The target was a thioesterase family protein from Halieaceae: MVISPRFYETDAQGHISNVSIVGWFEAARTSLLTRVLADDVSSQVQWMLANVNIDYLAETYFGSDVTIVLDKVTVGNTSLIMDCVMTQEGRECVRGRAVLVNIDPNSRKKQPVSDELRRKIQGLLPEA

The starting binder was a 112-residue nanobody: EVQLVESGGGLVQAGGSLRLSCVASGITIARDTLAWYRQPPGNERDWVATILRDVTTYADSVKGRFTVSRDNAKNTLYLQMNSLEPEDTATYYCWDDKSKIWGQGTLVTVSS

Modelled complex:
Amino acid sequence: MVISPRFYETDAQGHISNVSIVGWFEAARTSLLTRVLADDVSSQVQWMLANVNIDYLAETYFGSDVTIVLDKVTVGNTSLIMDCVMTQEGRECVRGRAVLVNIDPNSRKKQPVSDELRRKIQGLLPEA
Amino acid sequence: EVQLVESGGGLVQAGGSLRLSCVASGITIARDTLAWYRQPPGNERDWVATILRDVTTYADSVKGRFTVSRDNAKNTLYLQMNSLEPEDTATYYCWDDKSKIWGQGTLVTVSS
């Protein structure tokens, strides 16, 4: 996912704001997960964010595009961990890790990630 | 009563353009994650595009030809389809992730 930062999204020194970065990681995760909704299995799932961790590794600046990609995905029994990386000009600037819980939208309880959904989520990673 | 209603589908020649609309009623879709999907005849439903706030993403097969947008004042999601190909023939559905509802679909037929 490629994003062109706006000057409005920068601090007084021209660095990208932390709030904007958190929002961009949310958009990346949401877009990736909507791709797996192409069948009926995914429509029976609601992902609930349980935790997010953002590591700021280098400064990010206005004037150059950023790219967010899925680096790693770990599928547990009822949970999903998504590790995304943001780069600018070929440099790794931010890492975001999110823990999502699989909720049945009807019962509102945790539910196991089905084998089919697990396979589709693993398919979001690029081949080696 | 909550519903999404797609419109704007029809028969079009290859290379032509169409604009699809998805109007929401009974809910406000401003700031929701919205998506377009399509189901070709006899096939599974495929993801086409997603919009979240100002960020859009597209399936590789439509990138550069299709544009998703929204008009919050009209409570409407749009899909502009340019350079249509016969392979784009499908029933197109809109989806609101927050409410977990589908539209009823609008048929697009692209003839050679």

The site ran along a target helix bearing Gly23, Glu26, Ala27, Thr30, Ser31, Thr34 and Arg35. Target Met1 and Arg6 flanked it at one end, and a loop holding Leu37 and Val45 at the other. The binder's CDR2 met the first end, its CDR3 and framework the second.

Every structure and effect on binding described here was a computed estimate, and none was measured. Residues are numbered sequentially along each chain, not by an antibody scheme. Each round edited the template, the best binder up to that point.

## Round 1: position 95

Checked in silico, arginine in place of Trp95 looked like an upgrade. The CDR3 tryptophan had rested against target Leu37, which arginine only grazed, so the contacts did not explain the gain. Arg95 entered the template.

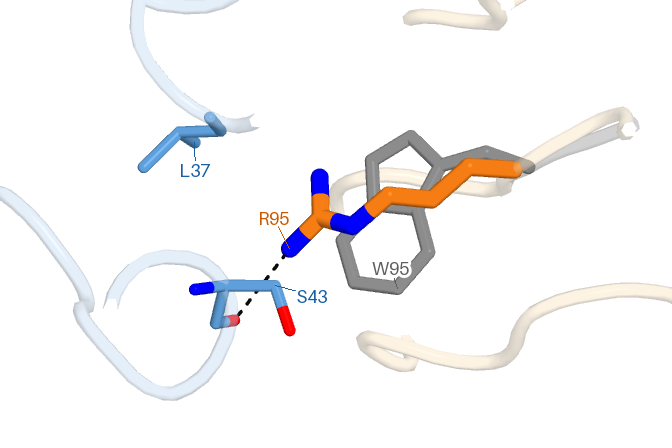
Arginine in place of Trp95 near target Leu37 and Ser43, with the old side chain gray, the new one orange and target residues blue. In every panel, a dashed line is a polar contact in that particular model; the text goes by what most predictions agree on, which may be fewer bonds.

## Round 2: positions 54 and 95

The variant with glutamate in place of Asp54 and tryptophan in place of Arg95 showed poorer predicted binding. Glu54, in CDR2, kept the salt bridge to target Arg6 and added a hydrogen bond to Tyr8. Trp95 only brushed target Thr34 and Ala38, and binder Thr50 lost its hydrogen bond and packing with Thr34. Undoing the first edit may have accounted for the decline.

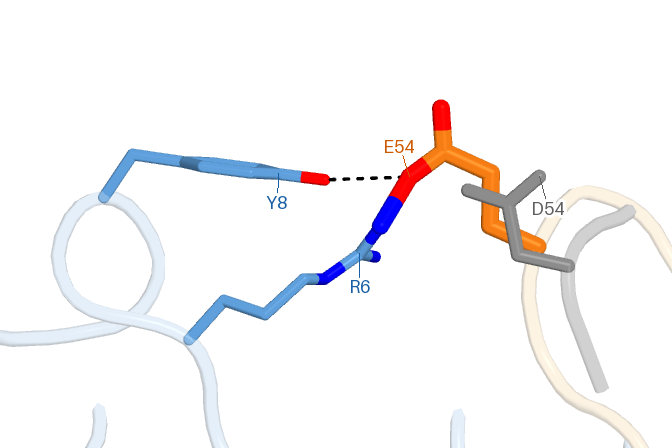
Glutamate in place of Asp54, with target Arg6 and Tyr8.

## Round 3: positions 52 and 95

Isoleucine in place of Leu52, with tyrosine in place of Arg95, was predicted to be detrimental. Ile52, in CDR2, still lay against target Ala27 and Thr30 but no longer Glu26. Tyr95 restored packing on target Leu37, yet again an aromatic ring there brought no evident benefit.

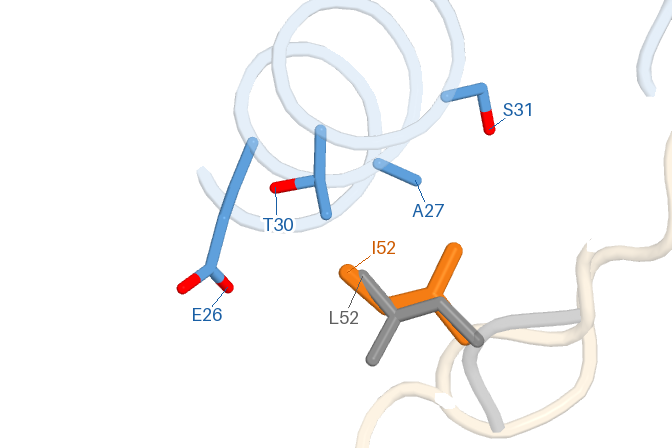
Isoleucine in place of Leu52, with target Glu26, Ala27 and Thr30.

## Round 4: positions 57 and 100

Methionine in place of Thr57 and glutamine in place of Lys100 gave a complex modelled as far looser than the template, with no reliable pose. Thr57, in CDR2, had touched target Met1 and Ser31 and hydrogen-bonded to the latter, while Lys100, in CDR3, had bonded to the backbone of target Val45. Methionine lacked threonine's hydroxyl, one possible cause.

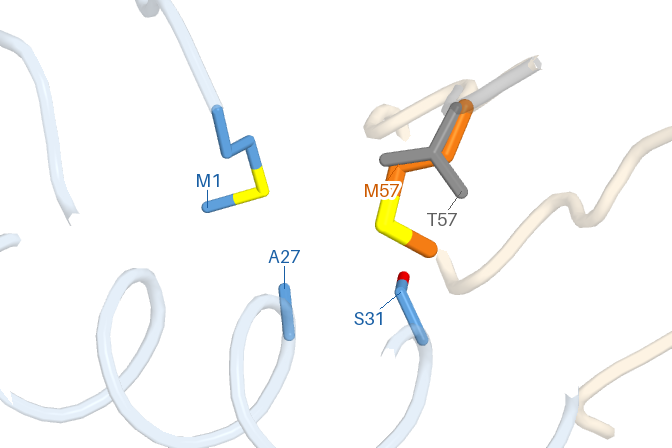
Methionine in place of Thr57, laid onto the template's pose, with target Met1 and Ser31.

## Round 5: positions 52 and 54

Carrying methionine in place of Leu52 and leucine in place of Asp54, the binder was predicted to be much weaker. It found no dependable placement. Leucine could not reproduce aspartate's salt bridge with target Arg6, though the flexible methionine might also have fitted the helix poorly.

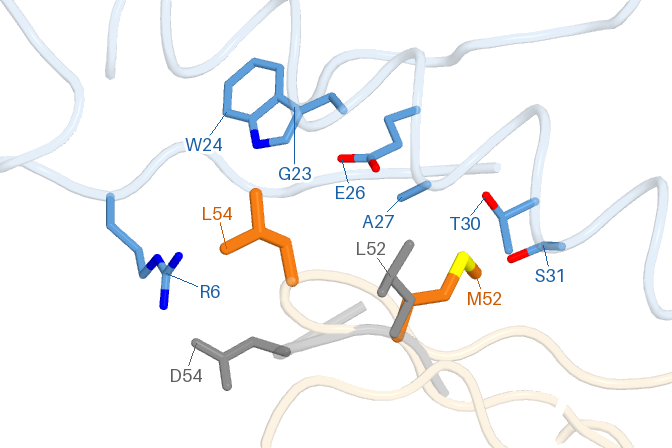
Methionine in place of Leu52 and leucine in place of Asp54, laid onto the template's pose, with target Arg6, Glu26, Ala27 and Thr30.

## Round 6: position 57

Glycine in place of Thr57 sharply reduced predicted binding and left the pose uncertain. This lone edit removed the side chain that had met target Met1 and Ser31, and made the backbone more flexible. Together with round 4, it suggested that a compact, branched, polar residue suited this position.

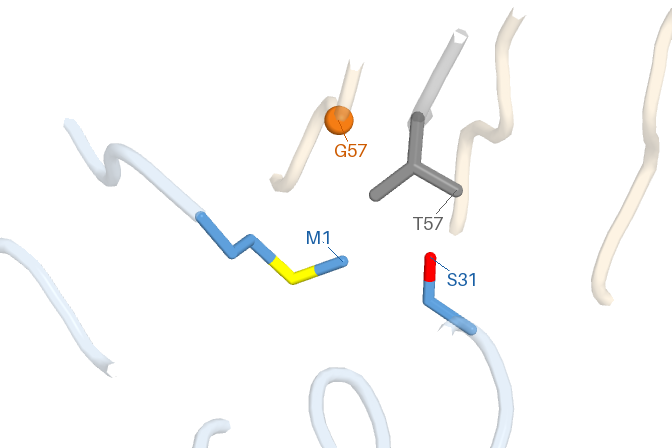
Glycine in place of Thr57, with target Met1 and Ser31.

## Round 7: positions 53 and 95

In the model, lysine in place of Arg53 with glutamine in place of Arg95 looked like a downgrade. Neither new residue held a steady contact. Arg53, in CDR2, had formed both a salt bridge with target Glu26 and a hydrogen bond to the Gly23 backbone. Lysine kept the charge but lacked the broad guanidinium group that presumably served both partners.

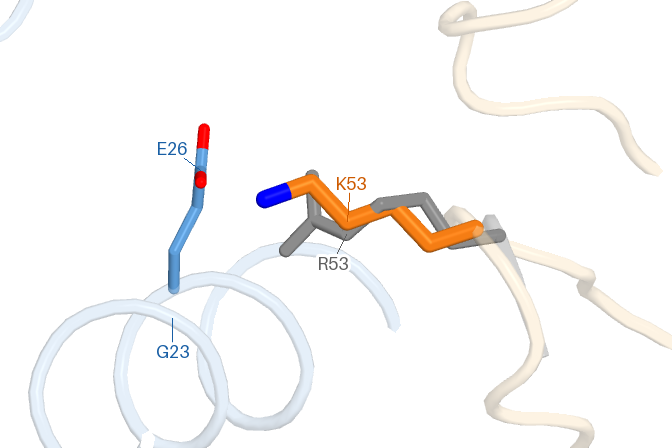
Lysine in place of Arg53, with target Gly23 and Glu26.

## Round 8: positions 50 and 52

The variant with tyrosine in place of Thr50 and valine in place of Leu52 showed far poorer computed binding, without a trustworthy pose. Thr50, in CDR2, had sat against target Ser31 and Thr34 and hydrogen-bonded to Thr34. A large ring so near the helix may not have fitted, although valine's share was not isolated.

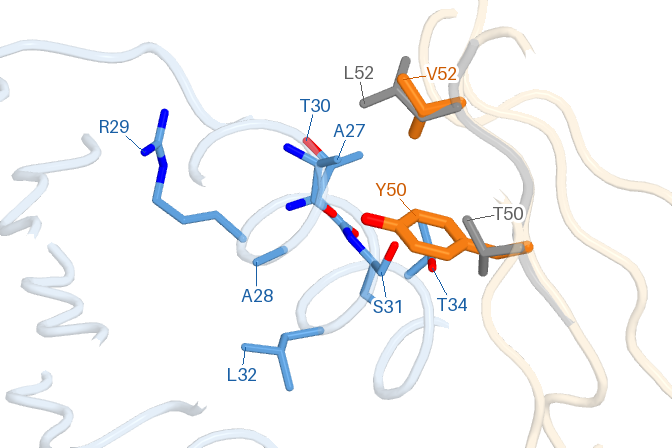
Tyrosine in place of Thr50 and valine in place of Leu52, laid onto the template's pose, with target Ala27, Thr30, Ser31 and Thr34.

## Round 9: positions 55 and 97

Glycine in place of Val55, with tyrosine in place of Asp97, was predicted to be highly detrimental. No clear pose emerged. Glycine gave up CDR2's hydrophobic contact from position 55 to target Met1 and Ala27, while tyrosine added bulk in CDR3 where aspartate had only skimmed target Leu37. Either could have been responsible.

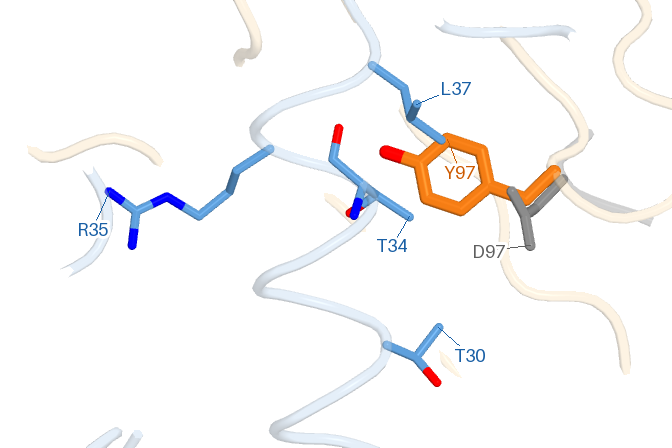
Tyrosine in place of Asp97, laid onto the template's pose, with target Thr34 and Leu37.

## Round 10: positions 95 and 97

Lysine in place of Arg95 and phenylalanine in place of Asp97 made for a binder modelled as far looser, with its position unresolved. Both original residues had made only glancing contact with target Leu37, which explained little. Lysine preserved the charge, so phenylalanine was the greater chemical change.

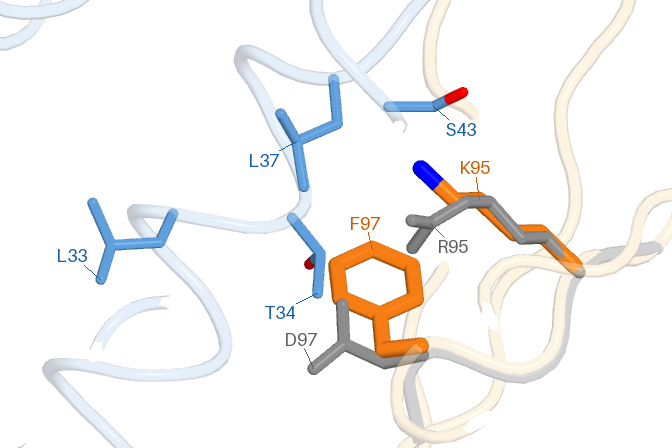
Lysine in place of Arg95 and phenylalanine in place of Asp97, laid onto the template's pose, with target Thr34, Leu37 and Ser43.

## Round 11: positions 33 and 95

Carrying isoleucine in place of Thr33 and lysine in place of Arg95, the binder was expected to be weaker than the template. Its pose was doubtful. Thr33, in CDR1, had rested on target Thr30, and the larger, wholly nonpolar isoleucine may have matched that partner less well.

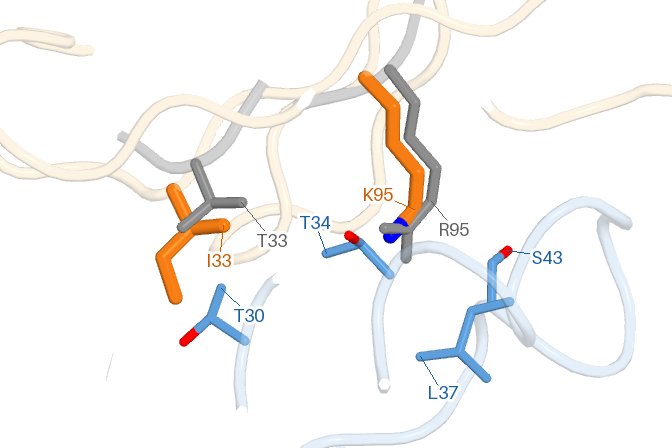
Isoleucine in place of Thr33 and lysine in place of Arg95, with target Thr30, Thr34 and Leu37.

## Round 12: positions 52 and 100

Valine in place of Leu52, with glutamine in place of Lys100, greatly boosted predicted binding. The shorter valine let go of target Glu26 but stayed against Ala27 and Thr30. Glutamine kept the hydrogen bond to the target's Val45 backbone and added packing on Pro105. Both edits entered the template, and neither could claim the gain alone. Their success cast suspicion on their earlier partners, Met57 and Tyr50.

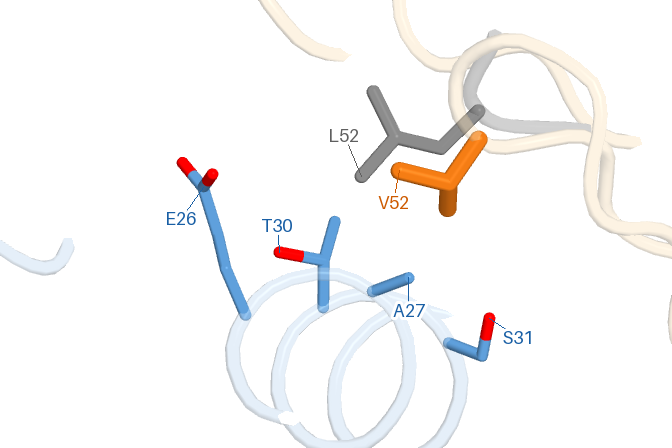
Valine in place of Leu52, with target Glu26, Ala27 and Thr30.

## Round 13: positions 33 and 52

Checked in silico, valine in place of Thr33 with leucine in place of Val52 looked like a large downgrade. Val33 still met target Thr30, though without a hydroxyl. Leu52 regained target Glu26 but lost Thr30. This was consistent with valine seating better on the helix at position 52, but the edits were not separated.

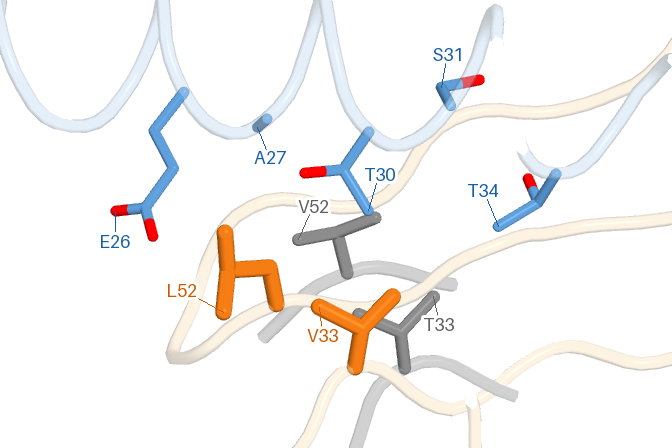
Valine in place of Thr33 and leucine in place of Val52, with target Glu26, Ala27 and Thr30.

## Round 14: positions 50 and 95

The variant with leucine in place of Thr50 and methionine in place of Arg95 showed much poorer predicted binding and no convincing pose. Leucine could not hydrogen-bond to target Thr34, and methionine removed a positive charge near target Leu37 and Ser43. As in round 8, a larger residue at position 50 accompanied a steep decline.

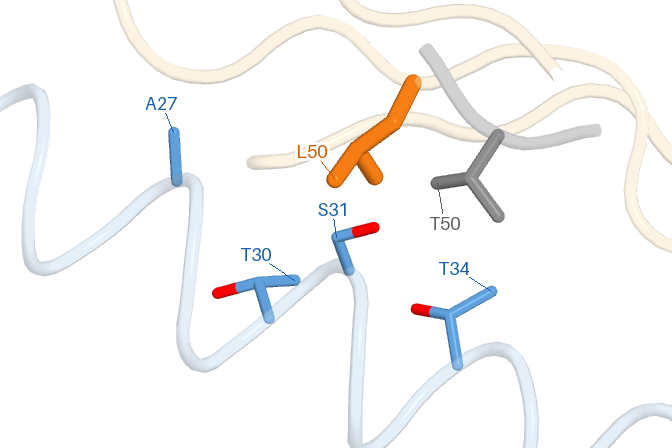
Leucine in place of Thr50, with target Ser31 and Thr34.

## Round 15: positions 55 and 95

Isoleucine in place of Val55, with lysine in place of Arg95, was predicted to be beneficial. Ile55 kept target Met1 but lost Ala27, and Lys95 had no stable partner. The new contacts lay elsewhere: binder Arg45 met target Leu37, the backbone of binder Lys98 hydrogen-bonded to target Gln46, and binder Gln100 lay against target Gln44. Binder Thr50 left target Ser31. A small shift in seating may have explained the gain, and both edits joined the template.

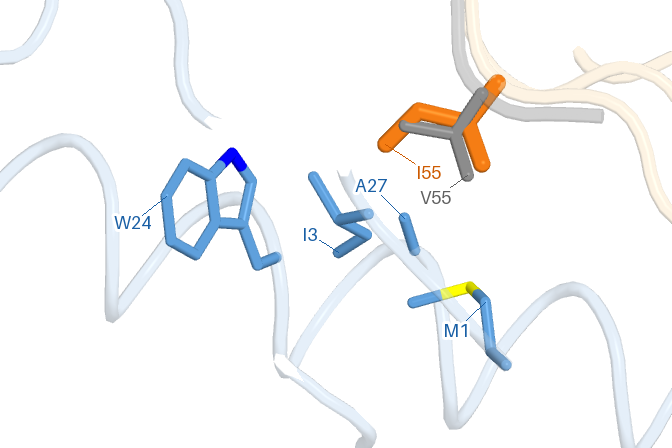
Isoleucine in place of Val55, with target Met1, Ile3, Trp24 and Ala27.

## Round 16: positions 52 and 54

Leucine in place of Val52 and glycine in place of Asp54 yielded a complex computed to be far looser. The binder adopted a different pose, with Leu52 on target Val69 and Val85 and Gly54 lacking any lasting contact. Losing the salt bridge to target Arg6 plausibly helped release it from the helix.

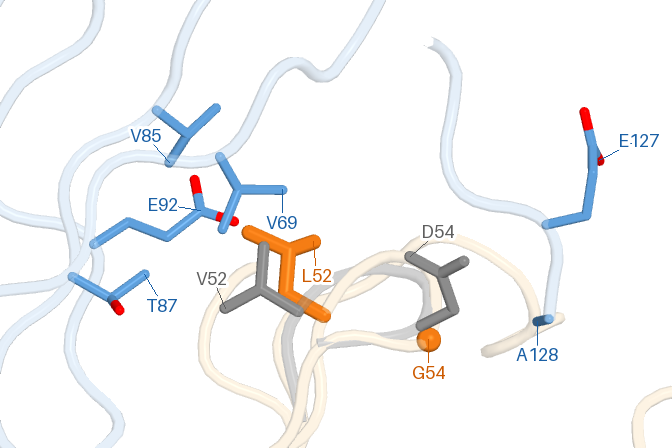
Leucine in place of Val52 and glycine in place of Asp54, with the old binder laid onto the new pose beside target Val69 and Val85.

## Round 17: positions 33 and 55

Carrying alanine in place of Thr33 and valine in place of Ile55, the binder was predicted to be weaker. Ala33 scarcely reached target Thr30, while Val55 recovered Ala27. Binder Tyr37 and Thr50 picked up target Ala38 and Ser31, respectively. However, binder Arg45 lost target Leu37, and binder Gln100 lost target Gln44 and Val45, partly reversing the changes of round 15.

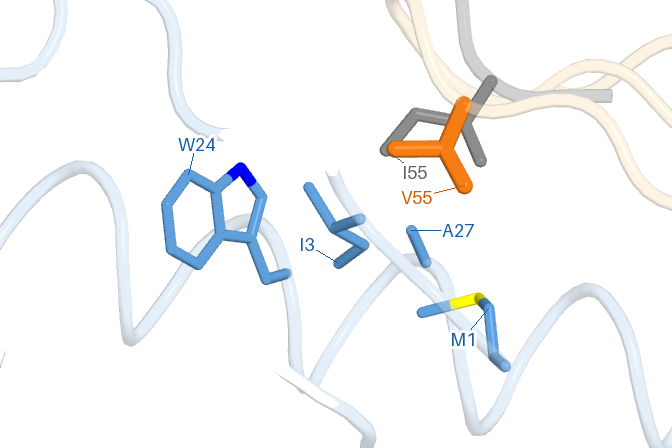
Valine in place of Ile55, with target Met1 and Ala27.

## Round 18: positions 54 and 97

Tyrosine in place of Asp54, with glutamine in place of Asp97, severely reduced modelled binding and left no credible pose. Two negative charges disappeared, one paired with target Arg6 and the other lying lightly against target Thr30 and Thr34. Either loss could have mattered.

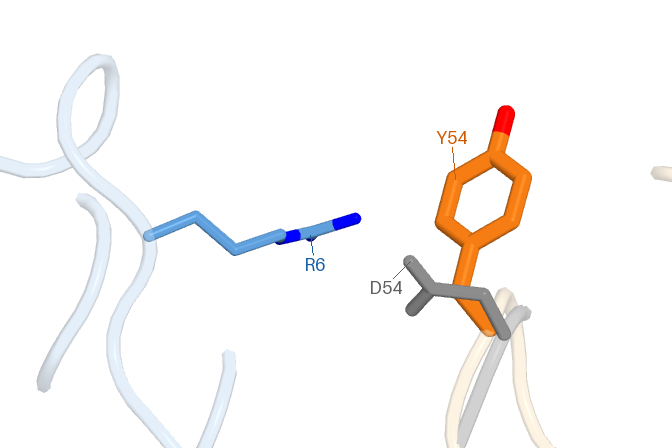
Tyrosine in place of Asp54, laid onto the template's pose, with target Arg6.

## Round 19: position 97

In the model, serine in place of Asp97 looked like a major downgrade, and the binder could not be placed reliably. Aspartate's faint contacts with target Thr30 and Thr34 did not explain so large an effect from one edit. Since bulky and small replacements alike fared poorly, its carboxylate may have helped shape CDR3.

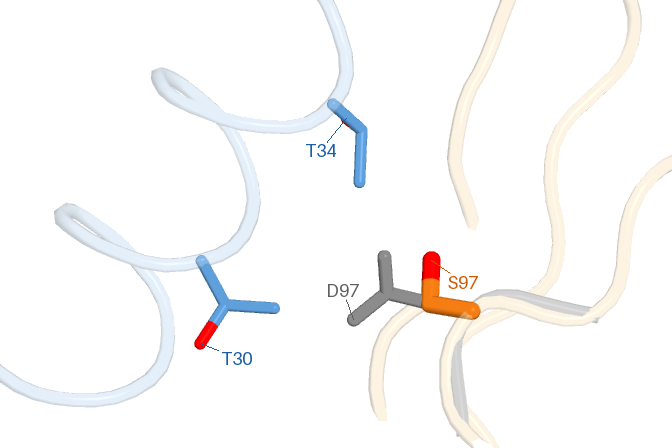
Serine in place of Asp97, laid onto the template's pose, with target Thr30 and Thr34.

## The resulting design

The best design was the template from round 15, with Val52, Ile55, Lys95 and Gln100. It was predicted to bind far better than the starting nanobody, through a confidently modelled interface.

Its sequence was: EVQLVESGGGLVQAGGSLRLSCVASGITIARDTLAWYRQPPGNERDWVATIVRDITTYADSVKGRFTVSRDNAKNTLYLQMNSLEPEDTATYYCKDDKSQIWGQGTLVTVSS

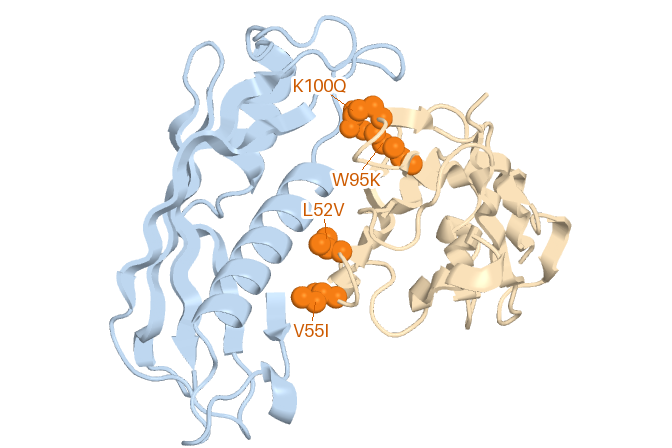
The whole final complex, with the target pale blue, the binder pale orange and the side chains that differ from the start as orange spheres.

## What the target wanted

The predictions favored a CDR2 with two charged anchors: binder Arg53 for target Glu26 and Gly23, and binder Asp54 for target Arg6. Against the helix they favored compact side chains, with binder Thr33 on Thr30, Thr50 hydrogen-bonded to Thr34, and Val52 on Ala27 and Thr30. Target Met1 was best served by the binder's branched Ile55 and Thr57.

At the other end, the preferred design placed framework Tyr37, Arg45 and Trp102 against target Leu37, and Trp47 against target Arg35, though none of these was varied. Binder Gln100 and the Lys98 backbone supplied hydrogen bonds to target Val45 and Gln46. Position 95 did best with a flexible, positive side chain, and position 97 with aspartate, although both made little direct contact.

The predictions disfavored bulk at binder position 50, aromatic rings at 95, and replacement of Thr33, Arg53 or Asp54, all on evidence that came largely from paired edits. The clearest warnings came from single edits, and were against removing Thr57 or Asp97.